# Mutating a minibinder against shikimate kinase

The binder covers a broad surface of shikimate kinase, taking in a glycine-rich loop, a helical patch of hydrophobic and acidic side chains, and loops and helices later in the chain. The binder itself is a 66-residue protein with four helices.

Target sequence: MAEKRNIFLVGPMGAGKSTIGRHLAQQLHMEFIDSDTVIEERTGADIAWVFDVEGEEGFRKREEAVINDLTEQQGIVLATGGGSVISKENRNRLSARGIVVYLETTIEKQLARTNRDKKRPLLQTDCPREVLEQLAEDRNPLYEEIADITVRTDDQSAKVVANQIVKMLEEHIM

Starting binder: SMSREDIEDLGRWMLEAGTETGELSERSQRAIRRALREKDYPAIIYLMAFHGVASPEEMRRLLREQ

The two are predicted to dock like this:
Amino acid sequence: MAEKRNIFLVGPMGAGKSTIGRHLAQQLHMEFIDSDTVIEERTGADIAWVFDVEGEEGFRKREEAVINDLTEQQGIVLATGGGSVISKENRNRLSARGIVVYLETTIEKQLARTNRDKKRPLLQTDCPREVLEQLAEDRNPLYEEIADITVRTDDQSAKVVANQIVKMLEEHIM
Amino acid sequence: SMSREDIEDLGRWMLEAGTETGELSERSQRAIRRALREKDYPAIIYLMAFHGVASPEEMRRLLREQ
């Protein structure tokens, strides 16, 4: 069988990692995995409870073990949780074991996702917006550090973005 | 620093955005919804960190302030 690289999707919550990842996996005939779901399944307990009982370090070791196990597989599309990139171990493994696709989105688009059908207004205060802006400033360099491919997702459907990624992967391999 | 109301706003945003994008499992949705309903601020903060809405340093700072 031809060597099939892993594809790892990184980016902030709201970037569409899971929806885009499912379309991408379908297009490439690869298995789709969401690391957060696997962490929850293997933990078997409430994530908040694990933080409370085992502390941040204990939780981080569990998360890193899951990422290590998943990235040792072959031929998967893996959606990573938005916090995964904070761990240097996770960044090293993602970068070494597959093609990292950074799903880039603006804060405006990130905020607008919950207001699309006008059932819910944008965040009612500027403070949450300011916090998300600071998180993006802190995190975007980490996504950019490991990204092999960057795709702007704003104003595009998940299927369109997935098709763009397929094309970019073909170019990246060449 | 973030007030408790700000933490709730971010928790609600995390729930809504993650649900619409399919980035939250049903288990995560229930955990976030429960933490918000019960005003369990440490749980909201832990879940923010897990889902990448808070850094480890921010999580530690917010927890000290609670």
């Amino acid at each position: 069988m031809a060597e099939k690289r892993n594809i790892f999707l990184v980016g902030p919550m709201g970037a569409g990692k899971s929806t885009i990842g499912r379309h991408l996996a379908q297009q490439l005939h690869m298995e789709f995995i969401d690391s957060d779901t696997v962490i929850e399944e293997r933990t078997g307990a409430d994530i908040a409870w694990v933080f409370d009982v085992e502390g941040e370090e204990g939780f981080r070791k569990r998360e890193e073990a899951v990422i290590n196990d998943l990235t040792e597989q072959q031929g998967i599309v893996l959606a990573t949780g938005g916090g995964s990139v904070i761990s240097k171990e996770n960044r090293n493994r993602l970068s070494a074991r597959g093609i990292v696709v950074y799903l880039e989105t603006t804060i405006e688009k990130q905020l607008a996702r919950t207001n699309r059908d006008k059932k819910r207004p944008l965040l009612q205060t500027d403070c949450p917006r300011e916090v998300l802006e600071q998180l993006a400033e802190d995190r975007n360099p980490l996504y950019e550090e490991i990204a092999d491919i960057t795709v702007r997702t704003d104003d595009q459907s998940a299927k369109v973005v997935a098709n763009q990624i397929v094309k970019m992967l073909e170019e990246h391999i060449m | 620093s973030m007030s408790r109301e700000d933490i709730e706003d971010l928790g609600r945003w995390m729930l809504e955005a993650g649900t619409e994008t399919g980035e939250l499992s049903e288990r995560s949705q229930r955990a976030i919804r429960r933490a918000l309903r019960e005003k369990d601020y440490p749980a909201i903060i832990y879940l923010m960190a897990f889902h990448g809405v808070a850094s480890p340093e921010e999580m530690r700072r917010l927890l000290r302030e609670q």

All structures and outcomes here are predicted by a model, and none comes from an experiment. Each step mutates the current lead, the best binder so far, and is compared with it.

Step 1. L10G removes a first-helix side chain that rests on target Pro128 and Val131. Predicted affinity decreases, and the starting design remains the current lead. The variant cannot be placed reliably, perhaps because glycine both gives up hydrophobic contact and loosens the helix.

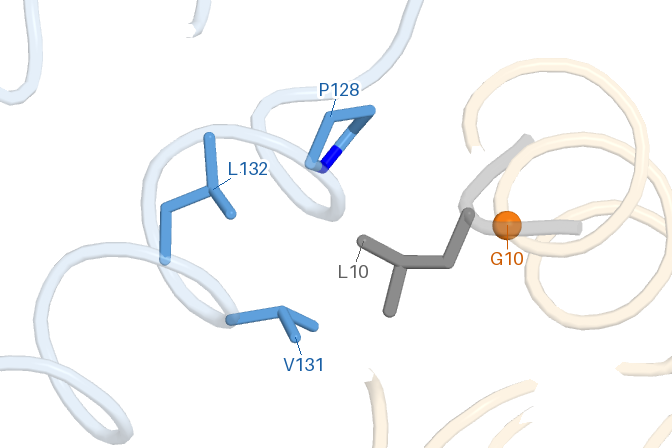
L10G beside target Pro128, Val131 and Leu132, with the old side chain gray, the new one orange and target residues blue. Only one of the repeated predictions is pictured each time, with dashes for its possible hydrogen bonds; the discussion ignores those that don't recur across predictions.

Step 2. A49F enlarges a third-helix alanine that touches target Phe51. The mutation is computed to be favorable and is kept. The new ring lies against target Phe59 and probably fills this aromatic patch better than a methyl group can.

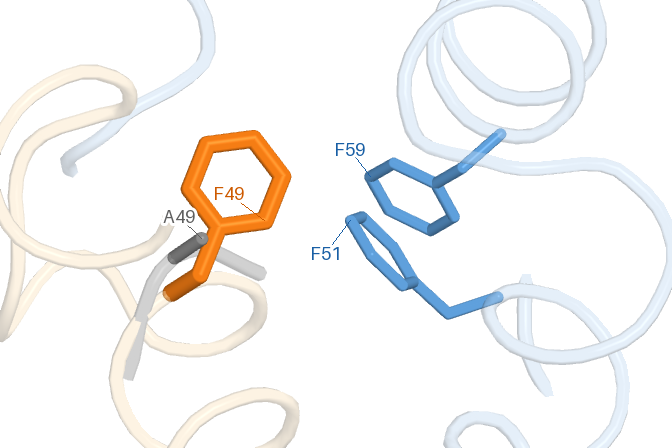
A49F with target Phe51 and Phe59.

Step 3. M2Q puts an amide near the binder's N-terminus, where methionine contacts target Cys127. Predicted affinity is much lower, so methionine stays. No dependable binding arrangement emerges, which suggests that this small nonpolar contact matters.

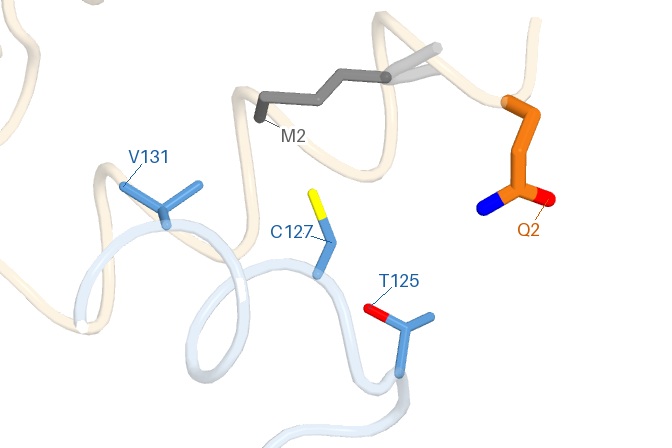
M2Q overlaid on the earlier design's pose, near target Thr125, Cys127 and Val131.

Step 4. A54L changes a loop residue whose backbone hydrogen-bonds to target Arg139. Predicted affinity increases, and the variant becomes the current lead. Leucine keeps the same bond, so its own contacts do not explain the gain. Elsewhere, binder Glu5 reaches target Thr125 and binder Asp9 engages target Gln124, while binder Arg34 loses its salt bridge to target Asp46, possibly reflecting a shift in how the binder sits.

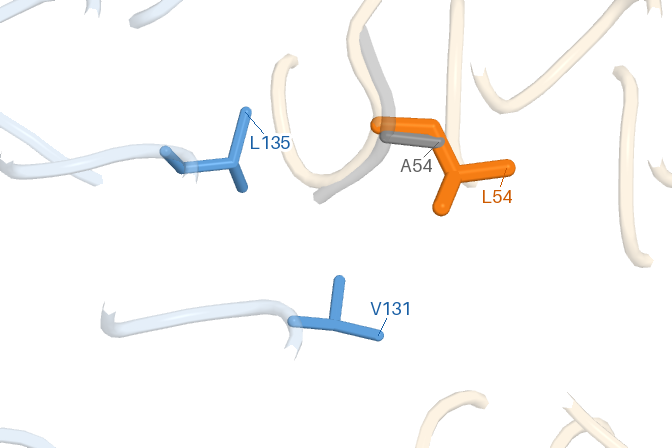
A54L with target Val131 and Leu135.

Step 5. A17H and S28R replace an alanine that grazes target Thr114 and a serine that hydrogen-bonds to target Glu40. The pair is computed to be strongly unfavorable and is dropped. The complex is no longer modelled with confidence. Either larger side chain could crowd the interface, but their effects cannot be separated.

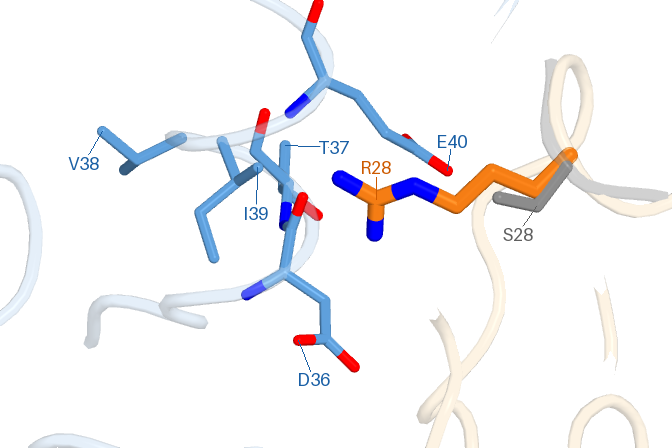
S28R overlaid on the earlier design's pose, beside target Asp36 through Glu40.

Step 6. E23Q neutralizes a loop glutamate that touches target Met13, hydrogen-bonds to the backbone of target Gly14 and forms a salt bridge with target Lys17. Predicted affinity decreases sharply, and glutamate is retained. The variant's placement is uncertain. Glutamine is nearly the same size, so the lost charge is the likely cause.

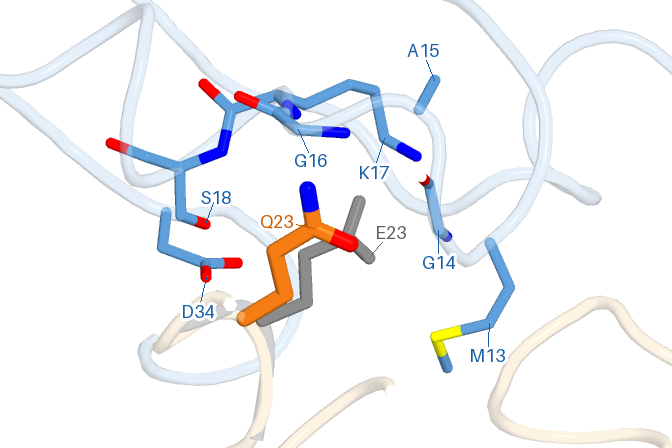
E23Q overlaid on the earlier design's pose, with target Met13 through Ser18 and Asp34.

Step 7. W13M and F50R replace two aromatics. The tryptophan contacts target Met13, Thr114 and Leu132, and the phenylalanine sits among target Asp36, Ile39, Glu40, Ile47 and Phe59. Predicted affinity is far lower, and neither mutation is kept. No reliable complex results. Losing the broad indole and putting a charge against hydrophobic residues could each be costly.

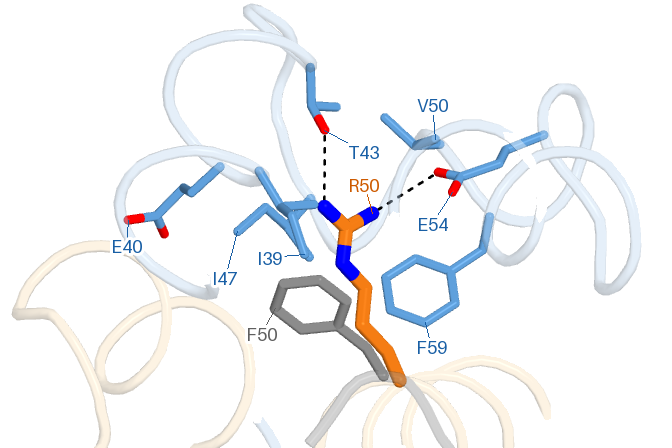
F50R among target residues including Ile39, Glu40, Ile47 and Phe59.

Step 8. T21A trims a threonine that touches target Gly14 and Gly16 and shares a backbone hydrogen bond with target Thr19. Predicted affinity is about the same, so the current lead stands. Alanine retains only the Gly14 contact, though a new bond from binder Glu23 to the target Gly16 backbone may compensate.

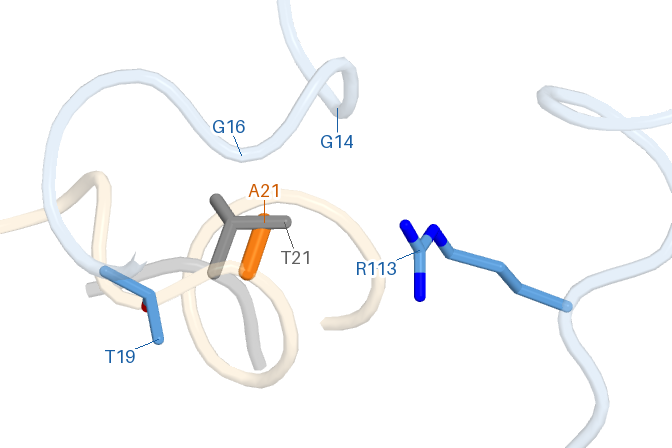
T21A with target Gly14, Gly16, Thr19 and Arg113.

Step 9. E5K reverses the charge of a first-helix residue lying against target Thr125. With little change in predicted affinity, it is not adopted. Lysine touches target Gln124 and Thr125, and binder Glu16 loses its salt bridge to target Arg120. The lysine's partners are uncharged, which may explain the tolerance.

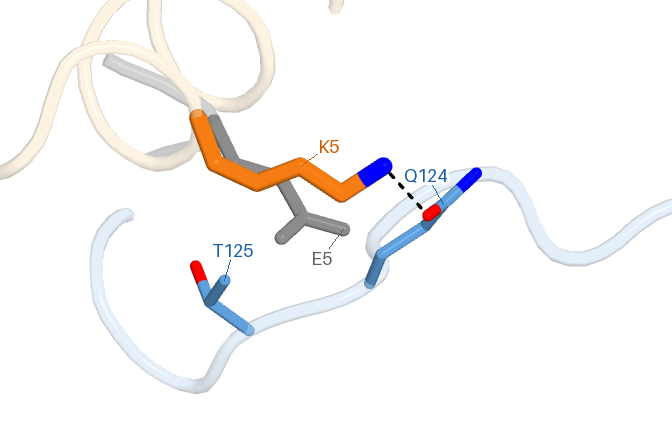
E5K with target Gln124 and Thr125.

Step 10. Y46K replaces a third-helix tyrosine that rests on target Ala48 and Phe51 and hydrogen-bonds to target Asp52. Predicted affinity is higher, and lysine is carried forward. It keeps both nonpolar contacts and forms a salt bridge with Asp52. That pairing seems to outweigh the loss of contacts elsewhere with target Asp36, Arg120 and Arg139.

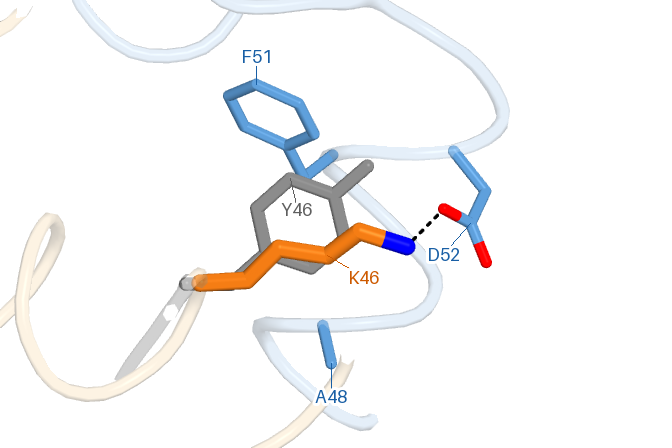
Y46K with target Ala48, Phe51 and Asp52.

Step 11. A17V and M59F alter the alanine beside target Thr114 and a fourth-helix methionine touching target Phe51 and Glu56. Together they are computed to be favorable, and both join the current lead. Valine only brushes target Gly14, Gln110 and Leu122, while phenylalanine keeps methionine's partners. Among other shifts, binder Trp13 gains target Leu123, and the contacts with target Asp36 and Arg139 return. Snugger hydrophobic packing is plausible, but neither mutation can be credited alone.

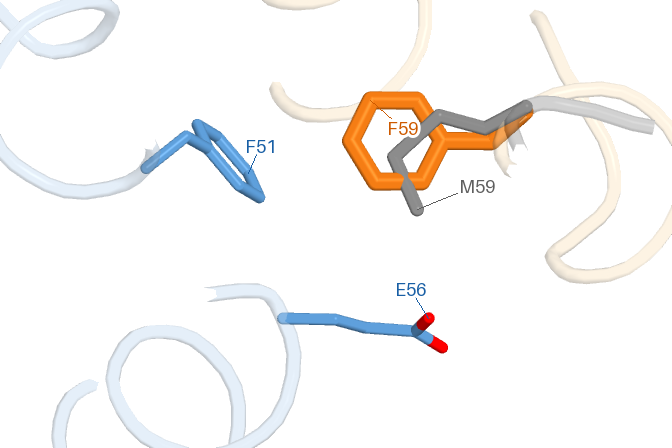
M59F with target Phe51 and Glu56.

Step 12. S1K changes the binder's first residue, which has no consistent contact with the target. Predicted affinity hardly moves, and serine stays. Lysine just reaches target Cys127, probably too lightly to matter.

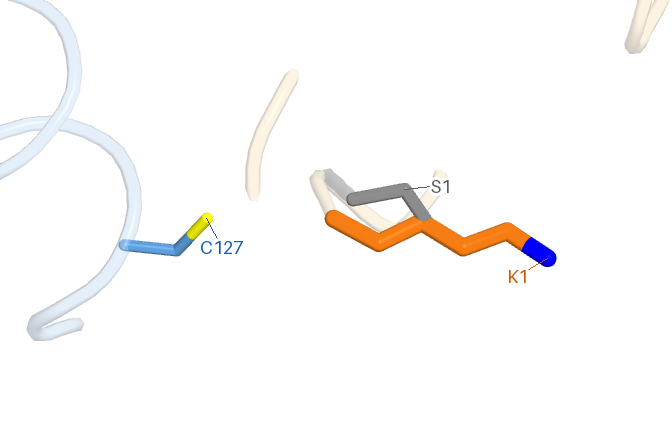
S1K with target Cys127.

Step 13. S55A and R60L replace a loop serine that skims target Leu135 and Arg139 and a fourth-helix arginine salt-bridged to target Glu56. The combination is computed to be unfavorable and is discarded. Alanine keeps the faint contacts, whereas leucine finds no lasting partner. The missing salt bridge is a likely cause, although it is not tested alone and binder Trp13 also loses target Gln110 and Leu122.

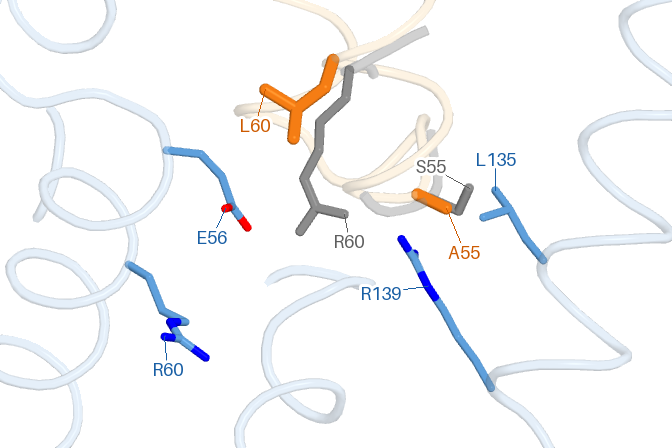
S55A and R60L with target Glu56, Arg60, Leu135 and Arg139.

Step 14. T21S removes a methyl group from the threonine next to target Gly14. Predicted affinity is essentially unchanged, as is the current lead. Serine makes glancing contact with target Gly14, Ser18 and Thr19. As with alanine, the result suggests that threonine's branched shape is dispensable.

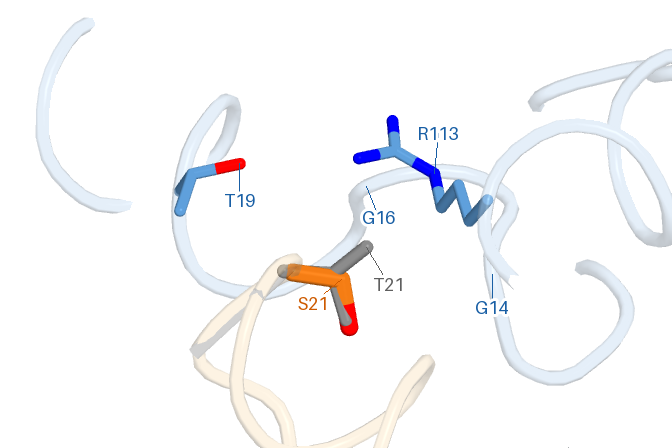
T21S with target Gly14, Gly16, Thr19 and Arg113.

Step 15. D9S shortens a first-helix aspartate that contacts target Leu123, Gln124 and Pro128 and hydrogen-bonds to target Gln124 and Thr125. The mutation is computed to be roughly neutral and is not kept. Serine loses those bonds and only grazes Leu123 and Pro128. The aspartate's bonds may do little more than repay the cost of shedding its water.

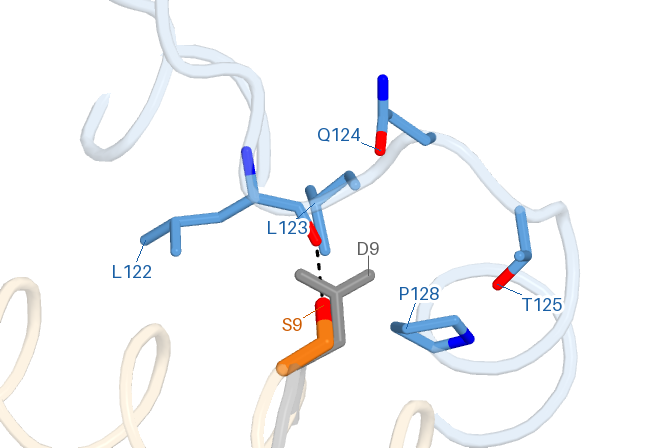
D9S with target Leu122 through Thr125 and Pro128.

Step 16. T21N and S28Y change the threonine on target Gly14 and the second-helix serine bonded to target Glu40. Predicted affinity decreases, so both are set aside. Asparagine hydrogen-bonds to the Gly14 backbone, while tyrosine lies against target Glu40 and Ile47 without serine's bond. Both pairs that enlarge binder Ser28 fare poorly, hinting that it should stay small, though neither isolates it.

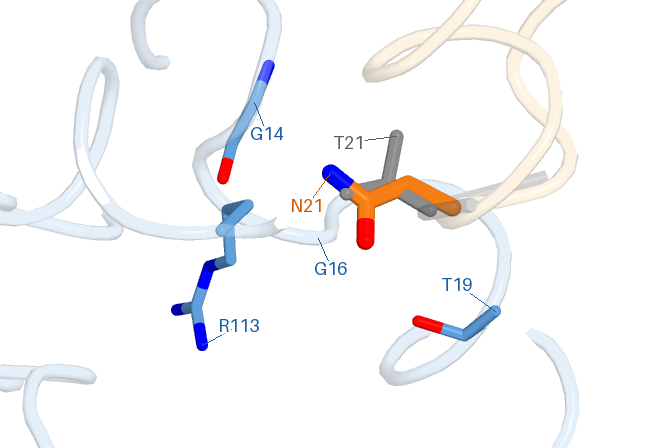
T21N with target Gly14, Gly16, Thr19 and Arg113.

Step 17. E23D shortens the glutamate that engages target Met13, Gly14 and Lys17. Predicted affinity stays about level, and glutamate remains. Aspartate trades the salt bridge for hydrogen bonds to the backbone of target Gly14, Gly16, Lys17 and Ser18. Set beside E23Q, this suggests that the loop favors a negative charge and can hold it in either way.

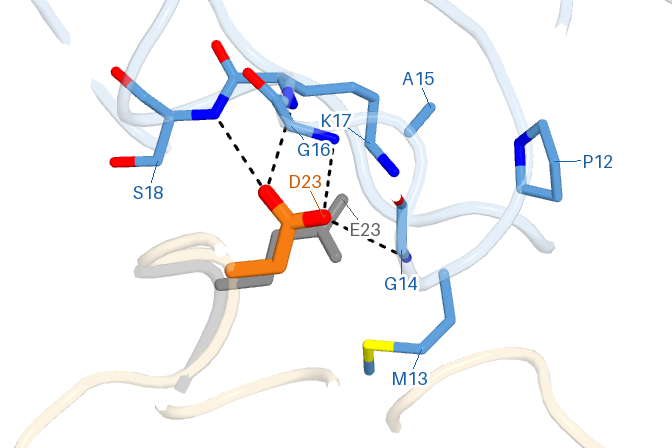
E23D with target Pro12 through Ser18.

Step 18. E5D shortens the glutamate resting on target Thr125. There is no clear change in predicted affinity, and the current lead is retained. Aspartate makes no persistent contact, so, as E5K also suggests, this position probably contributes little.

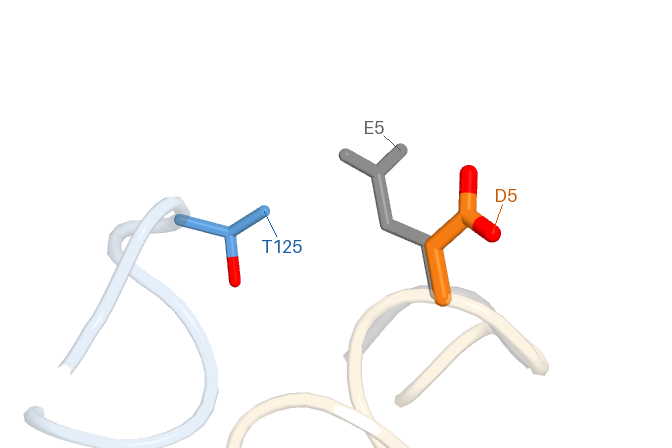
E5D with target Thr125.

The best design overall is the one from step 11, carrying A17V, Y46K, A49F, A54L and M59F. Its interface is modelled with confidence, and its predicted affinity is far higher than that of the starting binder.

Final binder: SMSREDIEDLGRWMLEVGTETGELSERSQRAIRRALREKDYPAIIKLMFFHGVLSPEEFRRLLREQ

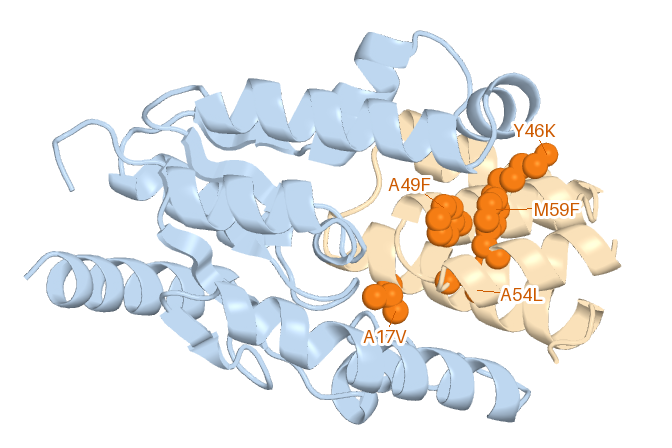
The final complex, with the target pale blue, the binder pale orange and side chains that differ from the start as orange spheres.

Against this target, the predictions favor a carboxylate at binder position 23, facing the glycine-rich loop. Over the patch formed by target Ile47, Phe51 and Phe59, they favor phenylalanines at binder positions 49, 50 and 59, flanked by binder Lys46 and Arg60 pairing with target Asp52 and Glu56. Binder Met2, Leu10 and Trp13 supply nonpolar cover around target Cys127, Pro128 and Leu132, and leucine is preferred to alanine at binder position 54. The evidence for binder positions 13, 17, 28, 50, 59 and 60 comes only from paired mutations.

Binder positions 1, 5, 9 and 21 tolerate the single changes tried. The predictions argue against neutralizing position 23, stripping the hydrophobic anchors and, more tentatively, placing bulky side chains at position 28.